The starting design is an antibody Fv that sits against a helix and nearby loops of its target, the CRISPR-associated endoribonuclease Cas2 from Paenibacillaceae. All structures and binding outcomes here are computed, not measured.

Target: MPGRRYYLVCYDIMEPRRWRQCYKLLHGYGERIQYSIFKCRLTEKQLAELRWKLVKVLNRDEDRLLITPIHPDDLSRIFLLNMPDITEDSQDSFVLV

Starting design: VH: QVQLQESGPGLVKPSETLSLTCSISGVLNGIKFWSWIRQSPGKGLEWIGYILRNGHANYNPSLKSRLTISVDTSKNQFSLKITSVTAADTAVYYCASMEMIGPIEKVYWGQGTPVTVSS VL: EIVLTQSPATLSVSPGGRASLSCRASQSIDDDLSWYQQKPGQAPRLVIYGASSRATDISPRFSGSRSGTDFNLTISRMQSGDFAVYFCQQDYSKPYTFGQGTKLEIK

Predicted structure:
């Protein structure tokens, strides 16, 4: 699929309402692989849209957000412990170790 | 297991300061949020306020001028002070905290401590 | 502030029956409503969060729903441990508020 890349979206939300909003938003863009980590496969436009929506929900004084691309060449270098294989395009997920 | 326990005097004289402590034991994952709630026969359940791990507090506006909530994260304790109390402050006081685990919410309550404001 | 109005104030149900409790919000609160169960001398216990999600270890006999600003808690096949006071609570906007409670008692 042209123009799509994998991203990890990691967050640390301090308040329950913002946590629920962030979770619901991310569930529309990708798959959860840990309680606060999503794997998303997005175009640049979708990434910009997601980032903008997330910033609207979050409190910049209290919450934390990390979004990082995963280069296709690095997929074979991912270390998985006690996790499904996340390099397959399916129900699998990523774990940061 | 997460356990919360309120402690403090059960009787407070009018115009004095109500002061309570909540002690938290057990392993807490992802909990960033600690609350005080009170319950009285006249008003039912009333949210007093909450405090975040970074010390940011949010108070019920009806109590804000008399209210202080603080946290000591090194001791896993947080406290409540209400100044200039009246009979309207008579209630059972609860501390509570919330754990967020993905889409799952868990709430832990203390057993409650009755406080009476009386001469 | 957001007012939560519960009805009825008291509901009598036979063991094995079905209870339906109502909570109406004074404005839109999305799905940011929780249901708590409270027995005499005890702290409240979370039953439903997010309008319809059951809390950990809560029987599937409990279900929550939303229609606009109207929220319902349904308890099927009532058991002795289900007779208690139930409160709704919103955390959409500060100050967070509770309903006045519905007492669910044995008919």
């Amino acid at each position: 699929m042209p123009g799509r890349r994998y991203y990890l979206v990691c967050y640390d939300i301090m308040e329950p309402r913002r946590w629920r909003q962030c979770y619901k938003l991310l569930h529309g863009y990708g798959e959860r692989i840990q309680y606060s980590i999503f794997k998303c496969r997005l175009t640049e436009k979708q990434l910009a849209e997601l980032r903008w929506k997330l910033v609207k929900v979050l409190n910049r004084d209290e919450d934390r957000l990390l979004i990082t691309p995963i280069h296709p060449d690095d997929l074979s270098r991912i270390f998985l412990l006690n996790m499904p294989d996340i390099t397959e395009d399916s129900q699998d997920s990523f774990v940061l170790v | 297991q997460v356990q919360l326990q309120e402690s403090g005097p059960g009787l407070v004289k009018p115009s004095e300061t109500l002061s309570l402590t909540c002690s938290i034991s057990g392993v807490l994952n992802g909990i960033k949020f600690w609350s005080w709630i009170r319950q009285s026969p006249g008003k039912g359940l009333e949210w007093i306020g909450y405090i975040l791990r970074n010390g940011h507090a949010n108070y019920n506006p009806s109590l804000k001028s008399r209210l202080t909530i603080s946290v000591d994260t090194s001791k896993n304790q947080f406290s409540l002070k209400i100044t200039s109390v009246t009979a309207a402050d008579t209630a059972v006081y609860y501390c509570a905290s919330m754990e967020m685990i993905g889409p799952i919410e868990k709430v832990y309550w203390g057993q409650g401590t009755p406080v009476t404001v009386s001469s | 502030e957001i007012v939560l109005t519960q009805s009825p104030a008291t509901l009598s149900v036979s063991p094995g029956g079905r209870a339906s409790l109502s909570c109406r919000a004074s404005q839109s609160i999305d799905d940011d409503l929780s249901w708590y169960q409270q027995k005499p001398g005890q702290a409240p216990r979370l039953v439903i969060y997010g309008a319809s999600s059951r809390a950990t270890d809560i029987s599937p006999r409990f279900s929550g729903s939303r229609s606009g600003t109207d929220f319902n808690l349904t308890i099927s096949r009532m058991q002795s441990g289900d007779f208690a006071v139930y409160f709704c609570q919103q955390d959409y906007s500060k100050p967070y508020t509770f309903g006045q409670g519905t007492k669910l008692e044995i008919k």

H: and L: mark the binder's heavy and light chains, each numbered sequentially; residues without a prefix belong to the target. Acidic binder residues pair with Arg17 and Arg20 on the helix, while CDR-H3 rests against Pro16, Trp19, Tyr23 and Tyr35. CDR-H2 meets the loop residues Met14, Glu15 and Glu62. Each mutant is built on the best design so far, the incumbent.

## Mutant 1

L:D32R/L:D91N likely makes a far poorer binder than the incumbent. L:Asp32 in CDR-L1 normally forms salt bridges with Arg17 and Arg20, and L:Asp91 in CDR-L3 with Arg20. The mutant has no reliable pose, plausibly because it removes two negative charges and sets a positive one beside the arginines.

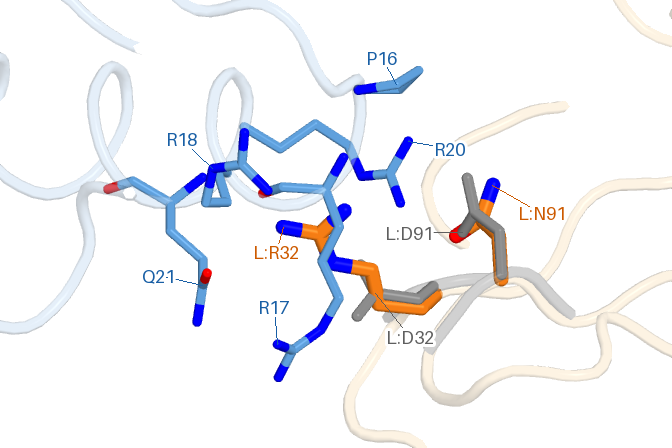
L:D32R/L:D91N near Arg17 and Arg20, overlaid on the incumbent's pose, with old side chains gray, new ones orange and target residues blue. Throughout, dashed lines are the polar contacts of just the one model drawn; the discussion ignores those that don't recur across predictions.

## Mutant 2

According to the prediction, H:G102N/H:E105G makes the binder much worse at holding the target. In the incumbent's CDR-H3, the H:Gly102 backbone hydrogen-bonds to Trp19 and H:Glu105 pairs with Arg20. No convincing complex emerges. The lost charge could be responsible, as could a loop reshaped by moving its glycine.

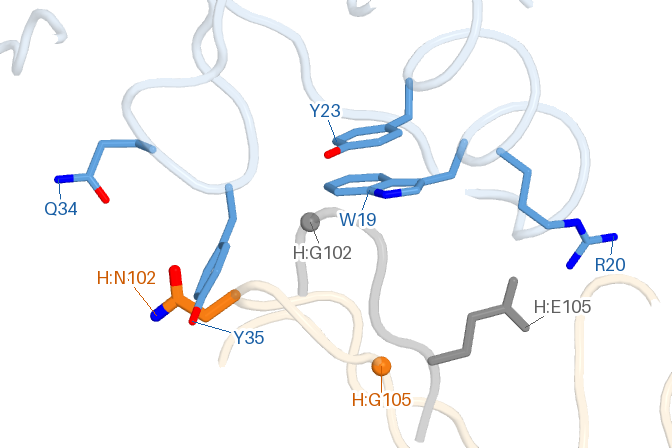
H:G102N/H:E105G near Trp19 and Arg20, overlaid on the incumbent's pose.

## Mutant 3

H:I101L/L:D32R is predicted to be strongly unfavorable for binding. H:Ile101 lies against Tyr35, and leucine keeps its size and hydrophobicity. The mutant cannot be placed with confidence, and the charge reversal facing Arg17 and Arg20 is the likelier suspect.

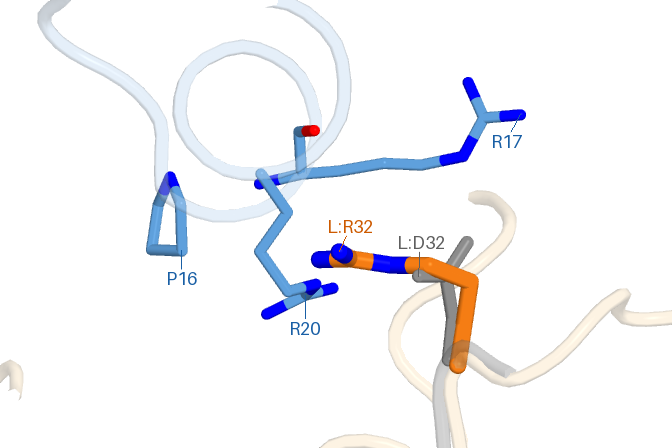
L:D32R beside Pro16, Arg17 and Arg20, overlaid on the incumbent's pose.

## Mutant 4

The expected effect of H:Y50F/L:D91G is to weaken binding sharply. Phenylalanine lacks the hydroxyl that H:Tyr50 in CDR-H2 offers Glu15, and glycine cannot replace the salt bridge from L:Asp91 to Arg20. The pose becomes uncertain, as it did the last time Arg20 lost this partner.

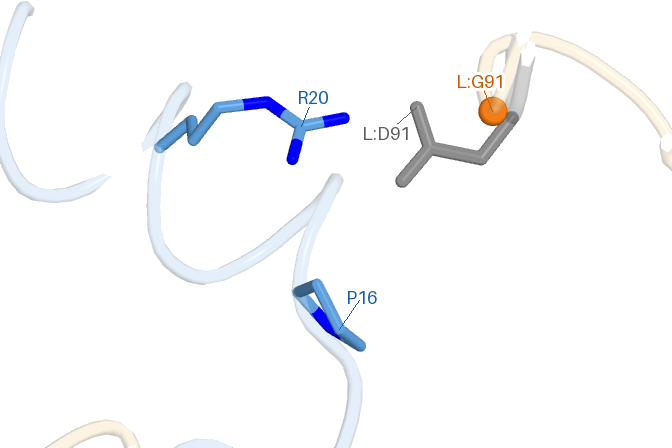
L:D91G near Pro16 and Arg20, overlaid on the incumbent's pose.

## Mutant 5

Engineered into the incumbent, L:D32W/L:Y96F greatly loosens predicted binding. A bulky, neutral ring replaces the aspartate that bridges both arginines, and L:Tyr96 in CDR-L3 gives up its means of hydrogen-bonding to Glu15. No dependable pose results, which suggests that removing the acid may be costly even without reversing its charge.

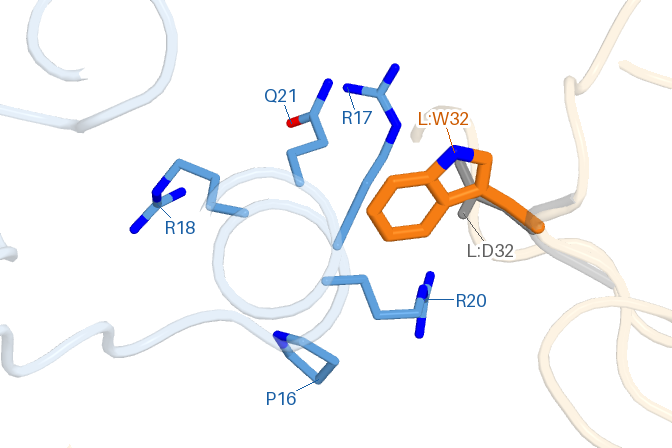
L:D32W near Arg17 and Arg20, overlaid on the incumbent's pose.

## Mutant 6

H:I101A/H:P103V likely disfavors complex formation by a wide margin. The original residues touch Tyr35 and Tyr23, respectively, and the mutant finds no clear placement. Alanine has less reach, while valine lacks the ring that restrains proline's backbone, so either change might unsettle CDR-H3.

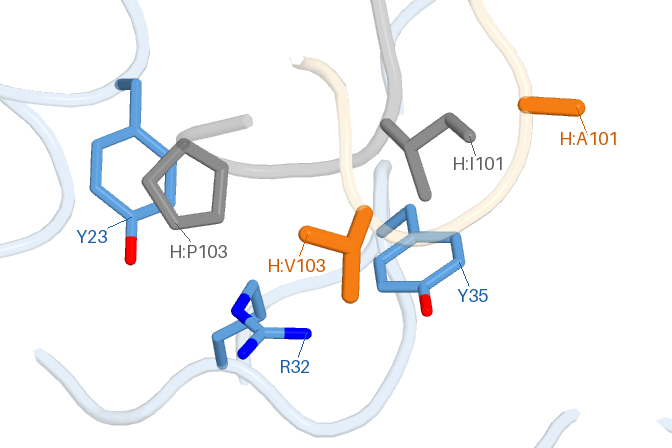
H:I101A/H:P103V near Tyr23, Arg32 and Tyr35, overlaid on the incumbent's pose.

## Mutant 7

H:N54G/L:Y92W likely gives a much poorer binder. H:Asn54 in CDR-H2 only grazes Asp61, whereas L:Tyr92 in CDR-L3 leans on Arg17 and hydrogen-bonds to it through the backbone. Tryptophan may fit badly there, but without a trustworthy pose the cause stays open.

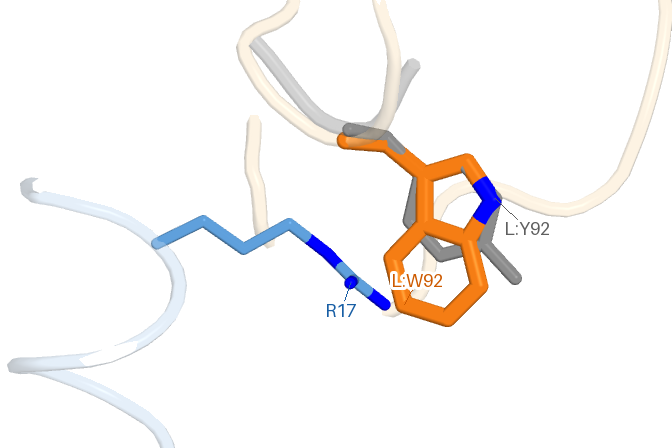
L:Y92W beside Arg17, overlaid on the incumbent's pose.

## Mutant 8

By the prediction, L:D30Q/L:Y96I leaves the binder about as good at holding the target, and the incumbent stays. The salt bridge from L:Asp30 in CDR-L1 to Arg17 disappears, along with the hydrogen bond from L:Tyr96 to Glu15. Neither replacement makes steady contact, and L:Asp32 stops packing against Arg17. These interactions appear dispensable, perhaps because both target residues have other partners.

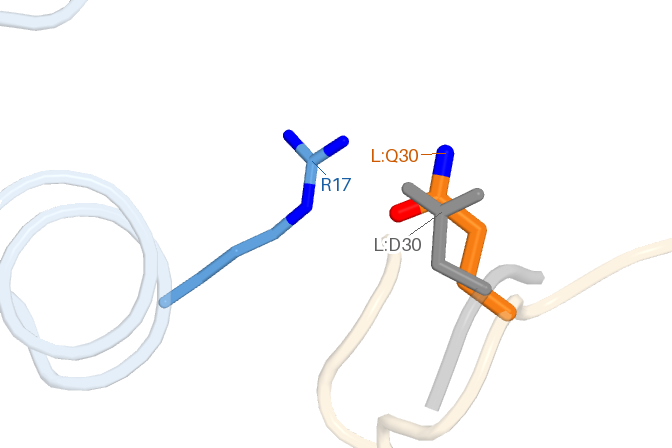
L:D30Q beside Arg17.

## Mutant 9

H:N58K/H:M100L is predicted to be favorable for binding and becomes the incumbent. H:Asn58 in CDR-H2 had no stable contact, but the longer, positive lysine forms a salt bridge with Glu62. Leucine keeps methionine's packing against Pro16 and Trp19 and adds Glu15. Elsewhere, H:Arg53 pairs with Asp12 and H:Tyr50 packs against Glu15. Better charge matching and closer packing may both contribute.

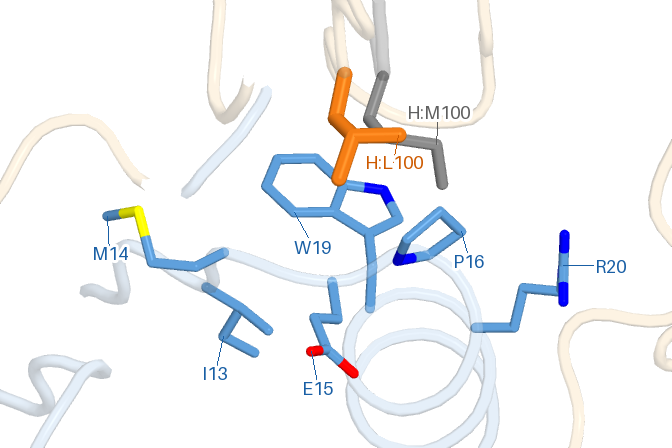
H:M100L among Glu15, Pro16, Trp19 and their neighbors.

## Mutant 10

In the model, H:P103L/L:Y96F weakens binding. Leucine still meets Tyr23, but phenylalanine loses the hydrogen bond to Glu15. The binder shifts, gaining contacts around CDR-H1 while H:Lys32 lets go of Asp12 and Met14, and H:Leu52 of Glu62. Since mutant 8 tolerated losing the same hydrogen bond, the missing proline is a reasonable, though unproven, explanation.

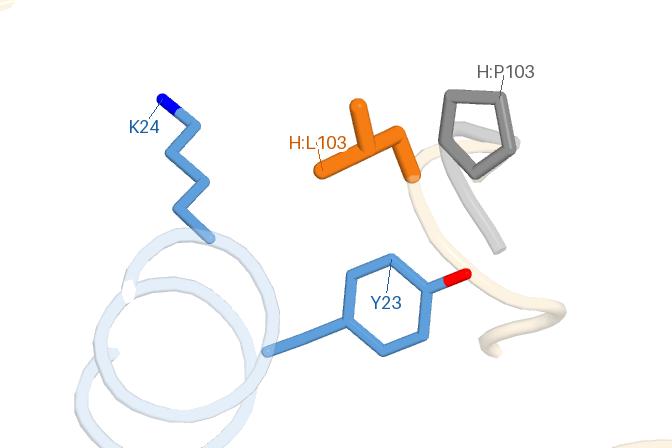
H:P103L near Tyr23 and Lys24, with the old binder overlaid on the new pose.

## Mutant 11

Introduced into the incumbent, H:I31K/H:M98L tightens predicted binding, and both changes carry forward. H:Ile31 in CDR-H1 had no lasting contact. Lysine forms a salt bridge with Asp12, hydrogen-bonds to the Ile13 backbone and lies against Trp19, a setting that suits both its charged tip and its hydrocarbon stem. H:Leu98 in CDR-H3 keeps the contact with Pro16.

As the pose shifts, H:Lys32 releases Asp12 and Met14, and H:Tyr50 trades its hydrogen bond to Glu15 for one to the Met14 backbone. The new lysine looks like the main contributor, though it is not tested alone.

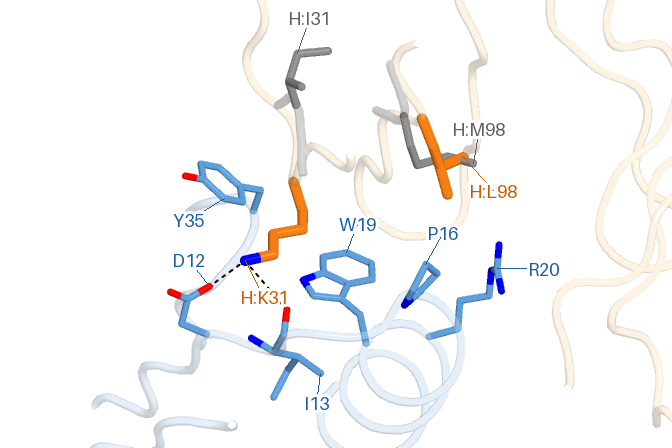
H:I31K/H:M98L near Asp12, Ile13, Pro16 and Trp19, with the old binder overlaid on the new pose.

## Mutant 12

H:F33S/H:H56Q is expected to strongly disfavor complex formation. H:Phe33 in CDR-H1 covers Met14, Glu15 and Pro16, and the small serine holds none of them. H:His56 in CDR-H2 touches Met14 and hydrogen-bonds to Glu62, while glutamine bonds to the Asp61 backbone instead. The binder moves, and H:Lys32 takes over Asp12 and Trp19 from H:Lys31. Losing the phenyl ring may remove a central support.

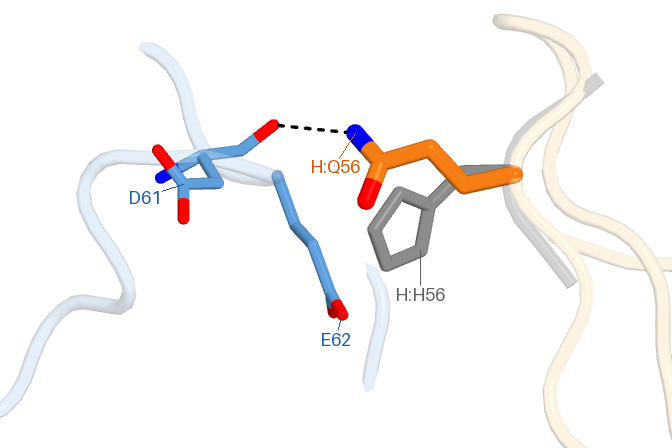
H:H56Q near Asp61 and Glu62, with the old binder overlaid on the new pose.

## Mutant 13

H:F33Y/L:Y96M is likely a far poorer binder than the incumbent, with no well-defined pose. By now L:Tyr96 only brushes Glu15 and Pro16, so suspicion falls on position 33. The snug site against Met14, Glu15 and Pro16 may have no room for an added hydroxyl.

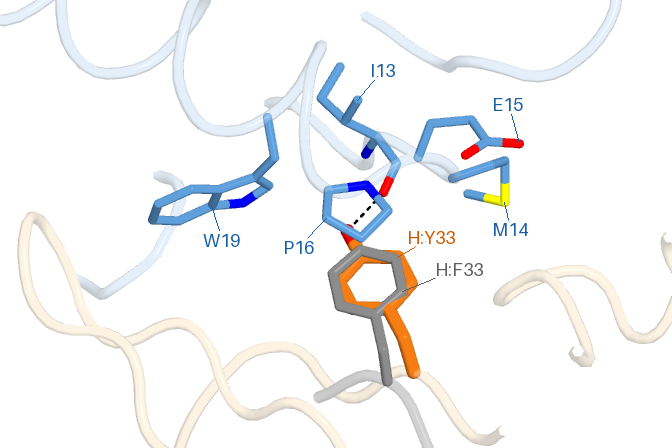
H:F33Y beside Met14, Glu15, Pro16 and their neighbors.

## Mutant 14

The prediction has H:H56F/H:I101N holding the target better, making it the incumbent. Phenylalanine gives up histidine's contacts with Glu62 but keeps Met14, a natural partner for a nonpolar ring. H:Ile101 no longer had a consistent contact, and asparagine's polar amide now hydrogen-bonds to Arg32 on a target strand. Either change could account for the gain.

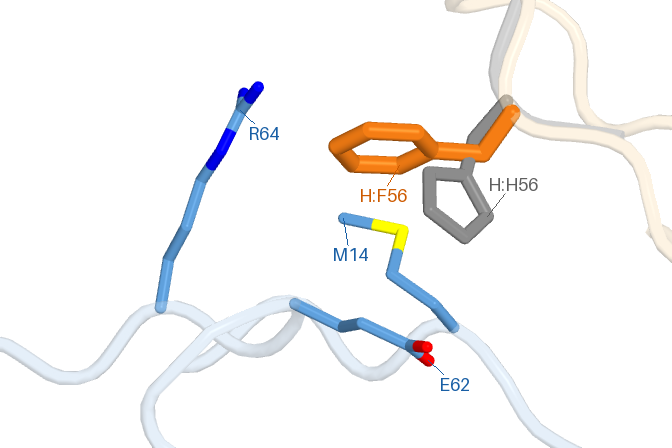
H:H56F near Met14, Glu62 and Arg64.

## Mutant 15

H:F33M/L:Y92Q is computed to be highly unfavorable for binding. Methionine only skims Pro16, where phenylalanine covered three residues. Glutamine makes a backbone hydrogen bond to Arg17 but loses tyrosine's packing. In the shifted pose, H:Lys31 leaves Ile13 and Trp19, and H:Tyr50 moves its hydrogen bond from the Met14 backbone to Glu62. Flexible side chains seem to be poor stand-ins for one or both rings.

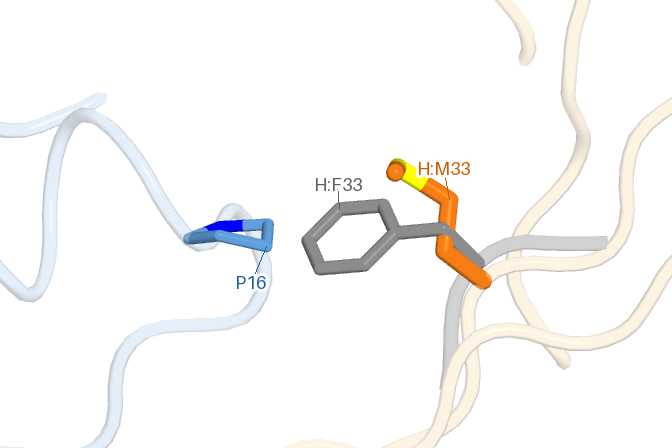
H:F33M beside Pro16, with the old binder overlaid on the new pose.

## What Cas2 wants from a binder

The best design is mutant 14, which carries H:I31K/H:H56F/H:N58K/H:M98L/H:M100L/H:I101N. It is predicted to bind far better than the start, with a confidently modelled interface.

Final design: VH: QVQLQESGPGLVKPSETLSLTCSISGVLNGKKFWSWIRQSPGKGLEWIGYILRNGFAKYNPSLKSRLTISVDTSKNQFSLKITSVTAADTAVYYCASLELNGPIEKVYWGQGTPVTVSS VL: EIVLTQSPATLSVSPGGRASLSCRASQSIDDDLSWYQQKPGQAPRLVIYGASSRATDISPRFSGSRSGTDFNLTISRMQSGDFAVYFCQQDYSKPYTFGQGTKLEIK

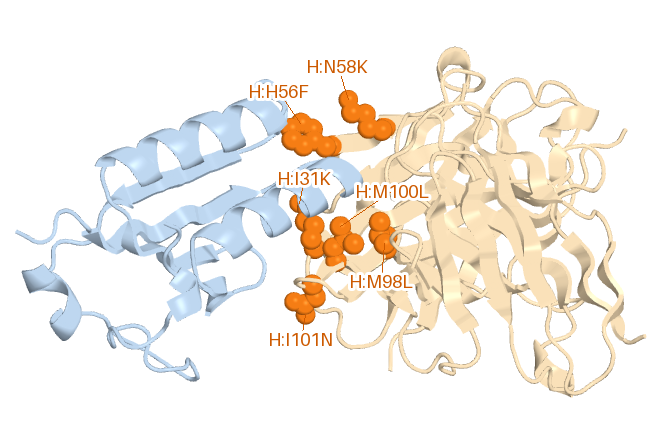
The final complex, with the target pale blue, the binder pale orange and side chains that differ from the start as orange spheres.

The predictions favor a nonpolar center surrounded by matched charges. H:Phe33, H:Tyr50, H:Leu52, H:Phe56, H:Leu98 and H:Leu100 cover the patch formed by Met14, Pro16 and Trp19. H:Pro103 meets Tyr23, and L:Tyr92 rests on Arg17.

Around that center, the arginines call for acids: L:Asp32 for Arg17, and L:Asp91 and H:Glu105 for Arg20. The target's acids suit lysines, with H:Lys31 at Asp12, H:Lys58 at Glu62 and L:Lys94 at Glu15. Arg32 takes a polar partner, H:Asn101.

The models argue against removing the acids at L:32, L:91 or H:105, or replacing H:Phe33, H:Gly102, H:Pro103 or L:Tyr92, although every change was tested as part of a pair. The polar contacts of L:Asp30, L:Tyr96 and the original H:His56 appear easier to spare.